Side-chain recognition between a nanobody and a dinitrogenase cofactor biosynthesis domain

The target was a dinitrogenase iron-molybdenum cofactor biosynthesis domain-containing protein from Bacteroidota, and the binder a 118-residue nanobody. All structures and outcomes described here came from prediction rather than experiment. Numbering is sequential along each chain and follows no antibody scheme.

Target sequence: MKRAISALNCQIDEIIAPLFYKCRMFCIHDSELGRANYYENPYFKKSEGYEEDLVDWIVTHGVEEAYSMRFRPKVRALLEAANIKVVELPDQDRSVEEVIESFES

Starting design: QVQLQESGGGLVQAGGSLRLSCAASGTISSFNAMGWYRQAPGKERELVAGIIRSGTTTYADSVKSRFTISRDNAKNTVYLQMNSLKPEDTAVYYCAAYRRGPRLTTYWGQGTQVTVSS

Predicted starting complex, target first:
């Protein structure tokens, strides 16, 4: 199972980015391989209006679940229409590593 | 309904190049995204490159700068240009396409073998 986590940078011990759509990077964790890979968000510096393109880009990675503190309503709807489960995390400082560790519970 | 046919695989020496093609039976502009995946014996299938309808691409780190994905809507074909090939690129390469709808639908080709000898 592949899960996408909004990220500030490529450091696993850094706190997650608070907003899924406007985050600098995505961490994509593959539970089959036990591996996390980081990808730059191609829309981070773009103006608004790229929600469909972002979700389509996320789909190319085979993502099944999306993790962040906040999802704008349009982004949530697009993710759900792509059969991606949206997981809103509490508004508190959790590292990417801490989120990954929670997948095992 | 939708059929994807890969071609262009084969045997090549390290440092060589190959161009894979994926012909679709439907209009490729109707897909939200298309991509290339590969699977080596005993390994999981992995993303190689993806392209969405608007043209944004993504690449696996292991192929970045060496491989290029592109579309030709007139020929209804998606390409993977593979340069500077290495033995670790040896795999069956699959074309995939997805269309958004009430449920996501993903279509796969049958695969084409790429073998890179040292």
């Amino acid at each position: 199972m592949k899960r996408a986590i909004s990220a500030l940078n490529c450091q696993i011990d850094e706190i997650i980015a608070p907003l899924f759509y406007k985050c600098r990077m995505f961490c994509i964790h593959d539970s089959e391989l036990g591996r996390a890979n980081y990808y730059e968000n191609p829309y981070f510096k773009k103006s608004e209006g790229y929600e469909e393109d972002l979700v389509d880009w996320i789909v190319t990675h085979g993502v099944e679940e999306a993790y962040s503190m906040r999802f704008r309503p349009k982004v949530r709807a697009l993710l759900e229409a792509a059969n991606i489960k949206v997981v809103e995390l509490p508004d508190q400082d959790r590292s990417v590593e801490e989120v990954i560790e929670s997948f095992e519970s | 309904q939708v059929q994807l046919q890969e071609s262009g695989g084969g045997l090549v020496q390290a440092g060589g190049s190959l161009r894979l093609s994926c012909a679709a039976s439907g209009t490729i502009s109707s897909f939200n995204a298309m991509g290339w995946y590969r699977q080596a014996p005993g390994k999981e299938r992995e993303l190689v490159a993806g392209i969405i309808r608007s043209g944004t691409t993504t690449y696996a780190d292991s192929v970045k700068s060496r491989f290029t994905i592109s579309r030709d809507n007139a020929k209804n074909t998606v390409y993977l240009q593979m340069n500077s090939l290495k033995p670790e690129d040896t795999a069956v390469y699959y074309c995939a396409a997805y269309r958004r709808g009430p449920r996501l639908t993903t279509y796969w080709g049958q695969g084409t073998q790429v073998t890179v000898s040292s």

The starting design sat mainly against a target helix running from Glu52 to His61. In the binder's CDR2, Ile52 lay against target Asp53, Asp56 and Trp57, while Ser54, Thr56 and Thr58 formed hydrogen bonds to target Asp53, Tyr43 and His61, respectively. Target Asp56 also met Asn32 of CDR1 and Tyr98 and Arg100 of CDR3, and binder Leu104 rested on target Ala82. From the framework, Tyr37 and Leu47 reached target Thr60, and Glu44 lay near the like-charged target Glu32.

1. Where S54D was made in CDR2, the binder's predicted affinity climbed sharply. Serine had hydrogen-bonded to target Asp53, whereas aspartate bonded to target Tyr43 and lay against both residues. Binder Arg100 also gained a hydrogen bond to the backbone of target Glu52, and binder Arg103 to target Asn83. These gains apparently outweighed the repulsion between neighbouring aspartates. This mutant became the parent sequence.

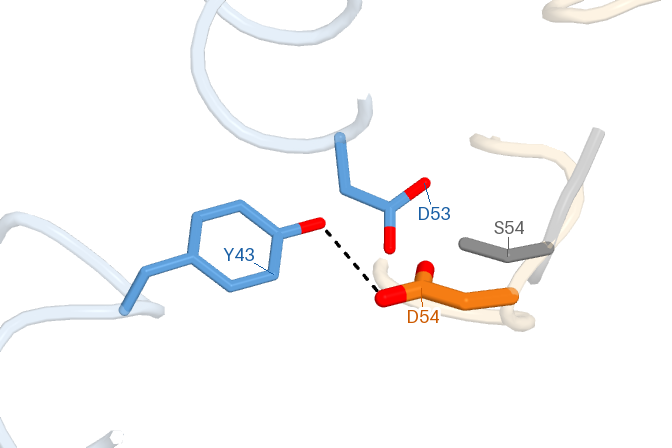
The S54D substitution, with the old side chain gray, the new one orange, and target Tyr43 and Asp53 blue. Only one of the repeated predictions is pictured each time, with dashes for its possible hydrogen bonds; some don't hold up in repeat predictions, and the text doesn't count them.

2. The I52H mutant's affinity was estimated to be far lower than that of the parent sequence. Isoleucine had covered target Asp53, Asp56 and Trp57. The mutant could not be placed reliably, but a polar ring may be a poor replacement for that aliphatic surface.

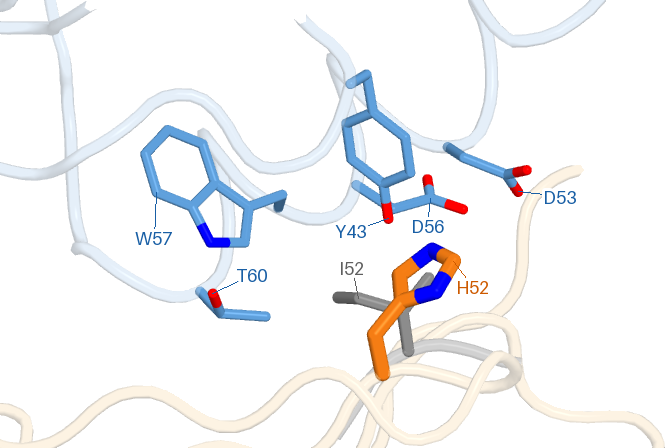
I52H beside target Asp53, Asp56 and Trp57.

3. After I52V, the binder showed a predicted loss in affinity relative to the parent sequence. Valine kept isoleucine's target partners, and binder Tyr98 gained contact with target Thr60. However, binder Thr58 lost its hydrogen bond to target His61, so the cost may have been indirect.

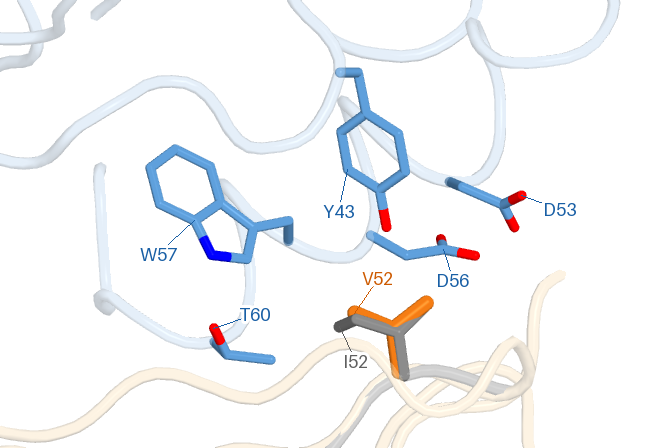
I52V with target Asp53, Asp56, Trp57 and Thr60.

4. Where D54E was made, modelled affinity fell steeply. Glutamate stayed against target Asp53 but gave up both the hydrogen bond and the packing with target Tyr43. The longer acid seemingly kept the electrostatic penalty without the compensation.

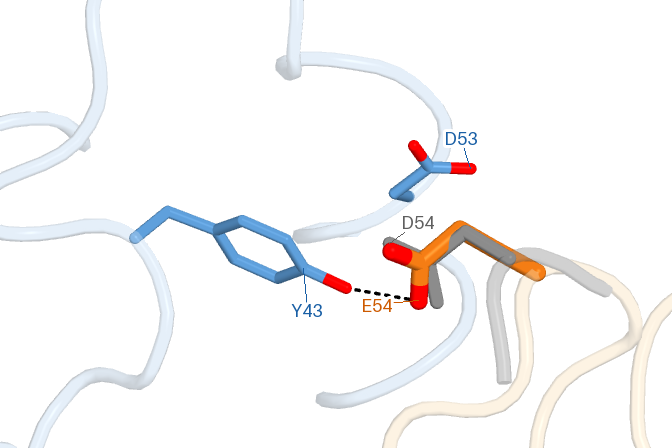
D54E near target Tyr43 and Asp53.

5. The I52G mutant's affinity was estimated to be far below that of the parent sequence. No dependable binding geometry emerged. Glycine has no side chain, and presumably left bare the patch around target Trp57 that isoleucine had covered.

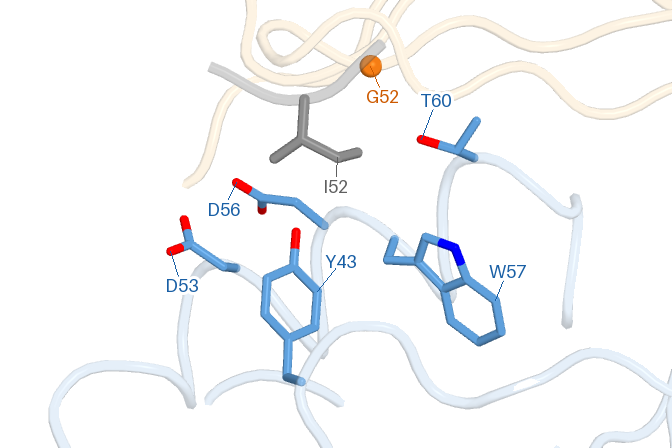
I52G opposite target Asp53, Asp56 and Trp57.

6. After I52Y, the binder showed a large computed loss in affinity. Tyrosine kept contact with target Trp57 and hydrogen-bonded to target Thr60, but left the helix's aspartates. Binder Thr56, Thr58 and Arg103 all lost their hydrogen bonds, suggesting that the bulky ring disturbed the wider interface.

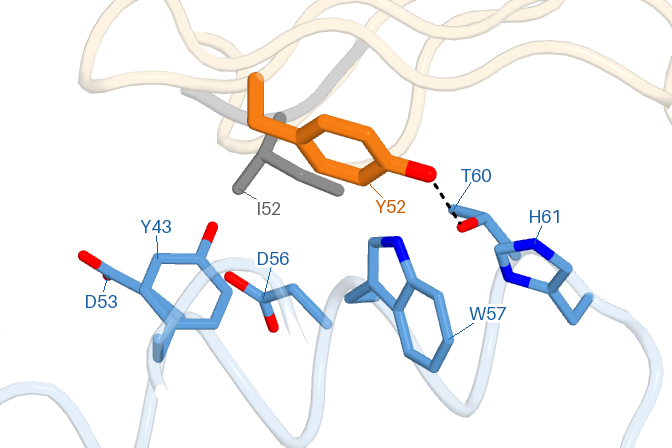
I52Y among target Tyr43, Trp57, Thr60 and His61.

7. Where D54Y was made, expected affinity dropped markedly. The mutant's position on the target was uncertain. A large aromatic group probably could not reproduce the short aspartate's fit against target Tyr43 and Asp53.

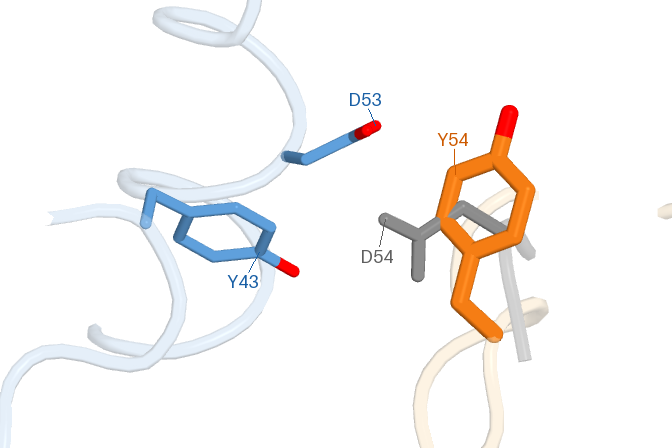
D54Y alongside target Tyr43 and Asp53.

8. The T58K mutant's affinity was estimated to be much lower than that of the parent sequence. This CDR2 threonine had rested on target Trp57 and His61, hydrogen-bonding to the latter. Lysine gave no trustworthy complex, and its long, charged chain may have been unsuited to such close contact with these rings.

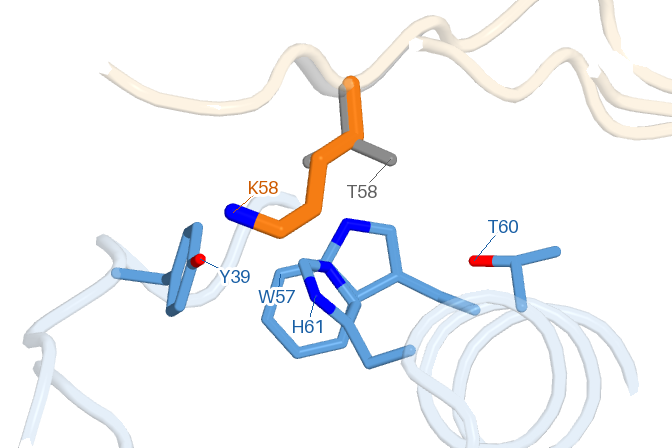
T58K, overlaid on the parent's pose, with target Tyr39, Trp57, Thr60 and His61.

9. After R103T in CDR3, the binder showed predicted parity in affinity with the parent sequence. Arginine's hydrogen bond to target Asn83 disappeared, threonine only grazed target Ala81, and binder Glu44 came near the like-charged target Asp30. The lost bond therefore seemed to contribute little. The substitution was not retained.

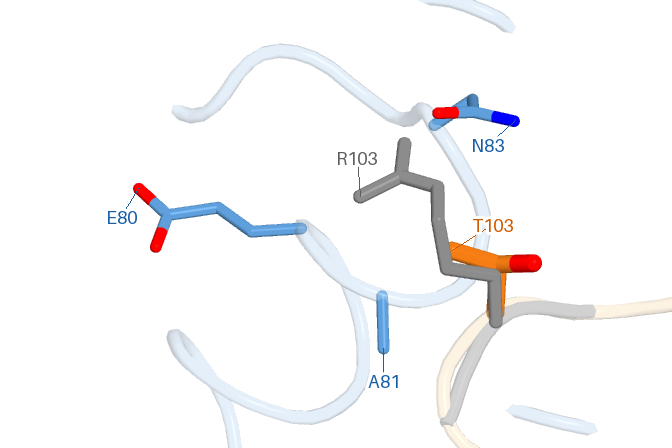
R103T near target Glu80, Ala81 and Asn83.

10. Where Y59K was made in CDR2, predicted affinity declined. Both tyrosine and lysine made only marginal contact with target Tyr39, which did not explain the result. Binder Asp54 did lose its packing against target Asp53, hinting at a shift in the loop.

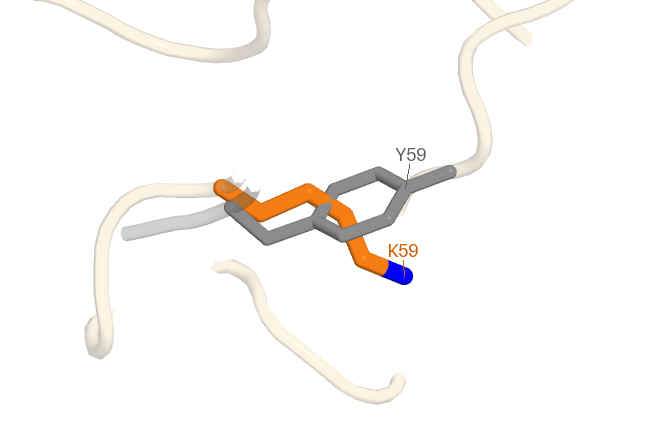
Y59K, with no target residue close enough to be drawn.

11. The T56F mutant's affinity was estimated to be far lower than that of the parent sequence. This CDR2 threonine had fitted against target loop residues Pro42 and Tyr43, hydrogen-bonding to the tyrosine. No reliable arrangement was found for the mutant, possibly because phenylalanine added bulk and removed the hydroxyl.

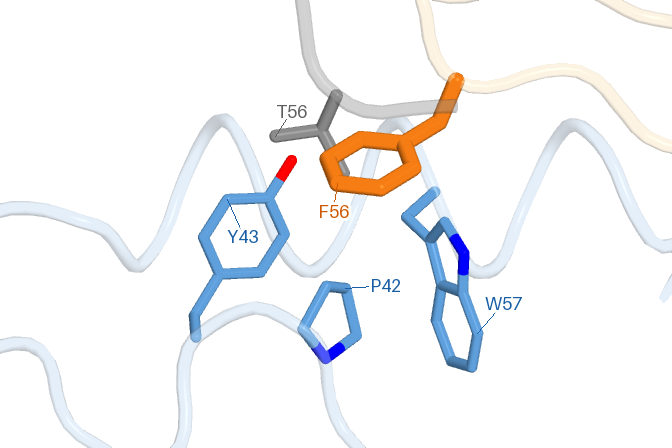
T56F beside target Pro42, Tyr43 and Trp57.

12. After I52L, the binder showed a large modelled loss in affinity. Leucine kept target Asp56 and Trp57 but exchanged Asp53 for Tyr43. Binder Asp54 lost its packing, and binder Leu104 its backbone hydrogen bond with target Ala81. Because leucine and isoleucine are isomers, the position of the branch appeared to matter.

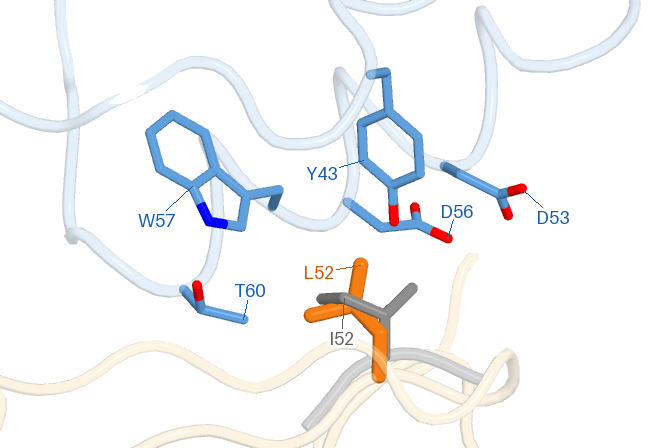
I52L with target Tyr43, Asp53, Asp56 and Trp57.

13. Where T56S was made, computed affinity fell sharply. Serine retained a hydroxyl that might have bonded to target Tyr43, yet the complex could not be modelled with confidence. Threonine's methyl group probably supplied packing against the target loop or held the hydroxyl in position.

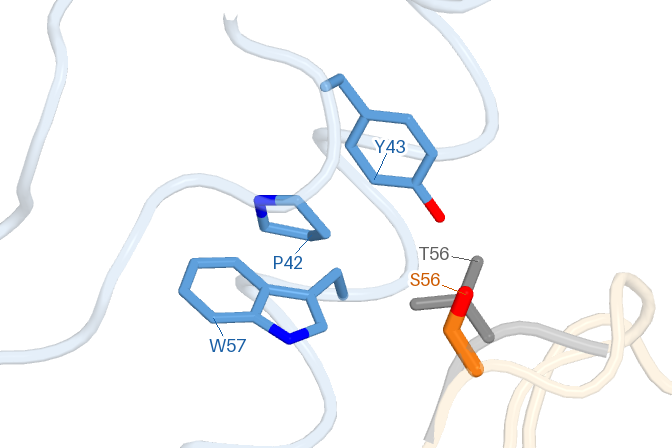
T56S next to target Pro42, Tyr43 and Trp57.

14. The R100L mutant's affinity was estimated to be far below that of the parent sequence. This CDR3 arginine had formed salt bridges with target Glu52 and Asp56 and a hydrogen bond to the Glu52 backbone. The mutant's placement was unresolved, but leucine can offer neither interaction, which likely accounted for the loss.

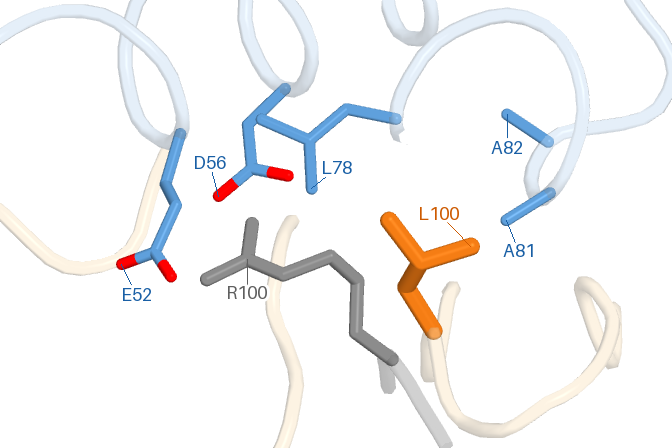
R100L with target Glu52, Asp56 and Leu78.

15. After Y98F in CDR3, the binder showed a predicted gain in affinity over the parent sequence. Tyrosine had lain against target Val59, and its initial hydrogen bond to target Asp56 was no longer evident. Phenylalanine reached both Val59 and Thr60 of the target, while binder Arg100 traded its bond to the target Glu52 backbone for packing against Asp56. Removing the hydroxyl may have allowed a closer nonpolar fit. This mutant became the parent sequence.

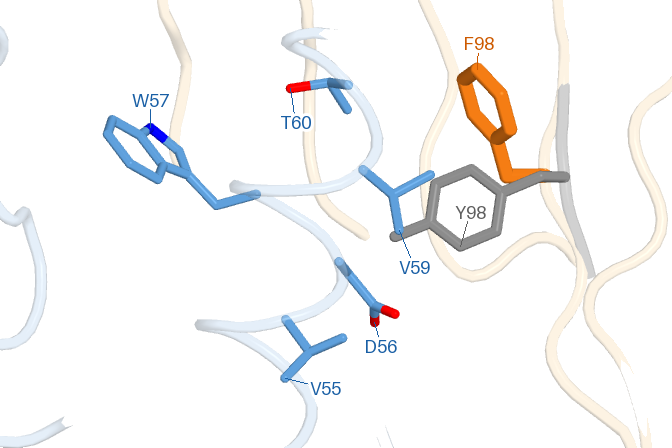
Y98F against target Asp56, Val59 and Thr60.

16. Where A33S was made in CDR1, modelled affinity was essentially preserved. Alanine and serine alike only brushed target Asp56 and Thr60, so the added hydroxyl apparently found no useful partner. Alanine was kept.

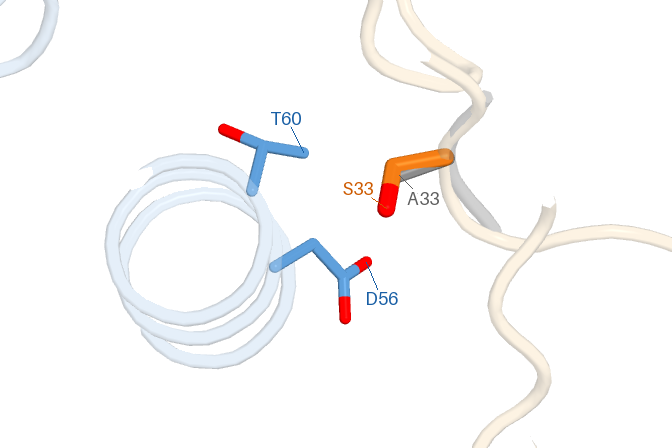
A33S near target Asp56 and Thr60.

17. The I52V mutant's affinity, now with binder Phe98 present, was estimated to be higher than that of the parent sequence. Valine again kept target Asp53, Asp56 and Trp57, but this time the bond from binder Thr58 to target His61 survived. That may explain why the earlier penalty vanished, although the contacts did not explain the gain. This mutant became the parent sequence.

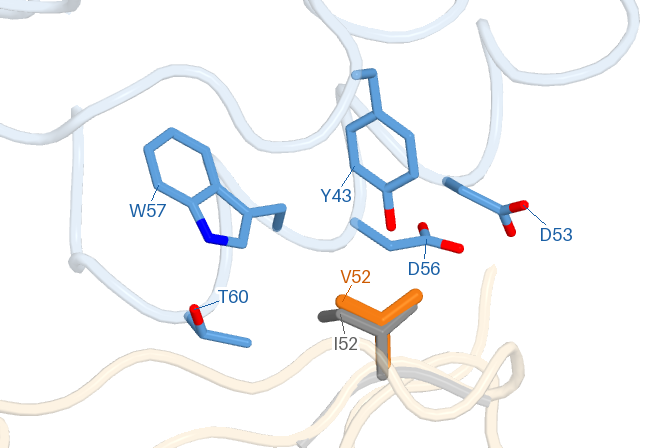
I52V facing target Asp53, Asp56 and Trp57.

18. After F98L, the binder showed a large predicted loss in affinity. Leucine held target Val59 but lost Thr60. Binder Val52 and Arg100 both lost packing against target Asp56, and Arg100 its salt bridge to target Glu52. The aromatic ring thus seemed to support neighbouring contacts as well as its own.

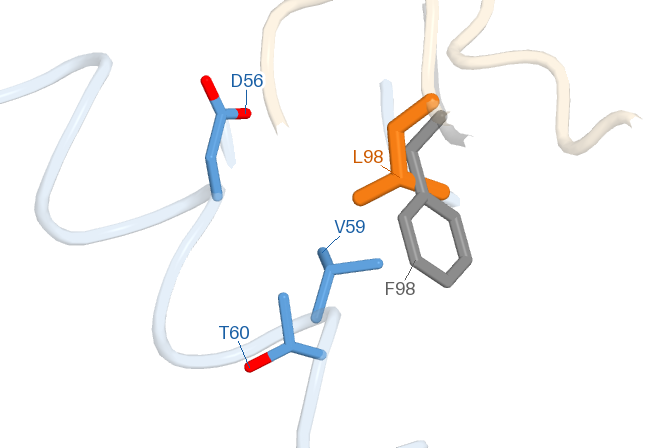
F98L beside target Asp56, Val59 and Thr60.

The best design combined S54D, Y98F and I52V. Its interface was modelled with confidence, and it was predicted to bind far better than the starting design.

Final sequence: QVQLQESGGGLVQAGGSLRLSCAASGTISSFNAMGWYRQAPGKERELVAGIVRDGTTTYADSVKSRFTISRDNAKNTVYLQMNSLKPEDTAVYYCAAFRRGPRLTTYWGQGTQVTVSS

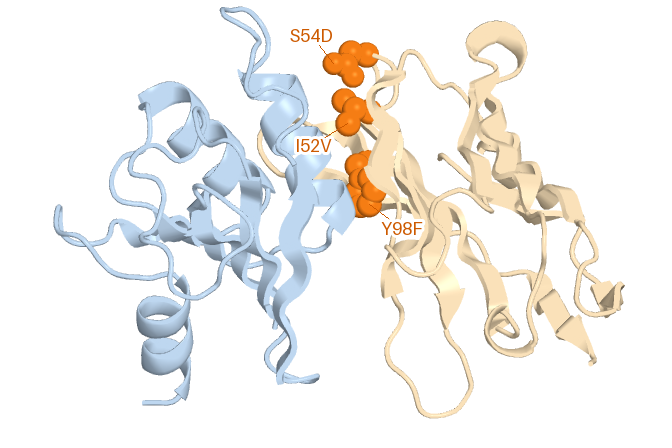
The final complex, with the target pale blue, the binder pale orange, and the side chains changed from the start as orange spheres.

Overall, the predictions favored compact CDR2 side chains against the target's helix and Tyr43 loop. Binder position 52 needed a beta-branched aliphatic residue, with valine preferred only once Phe98 was present. Position 54 favored aspartate, which bonded to target Tyr43 despite the nearby negative charge, and positions 56 and 58 favored threonines bonding to target Tyr43 and His61. In CDR3, the preferred residues were phenylalanine at 98, over target Val59 and Thr60, and arginine at 100, paired with target Glu52 and Asp56. Binder positions 33 and 103 tolerated the substitutions tried. The changes to avoid were rings at 52, 54 or 56, glycine or leucine at 52, glutamate at 54, serine at 56, lysine at 58 or 59, and leucine at 98 or 100.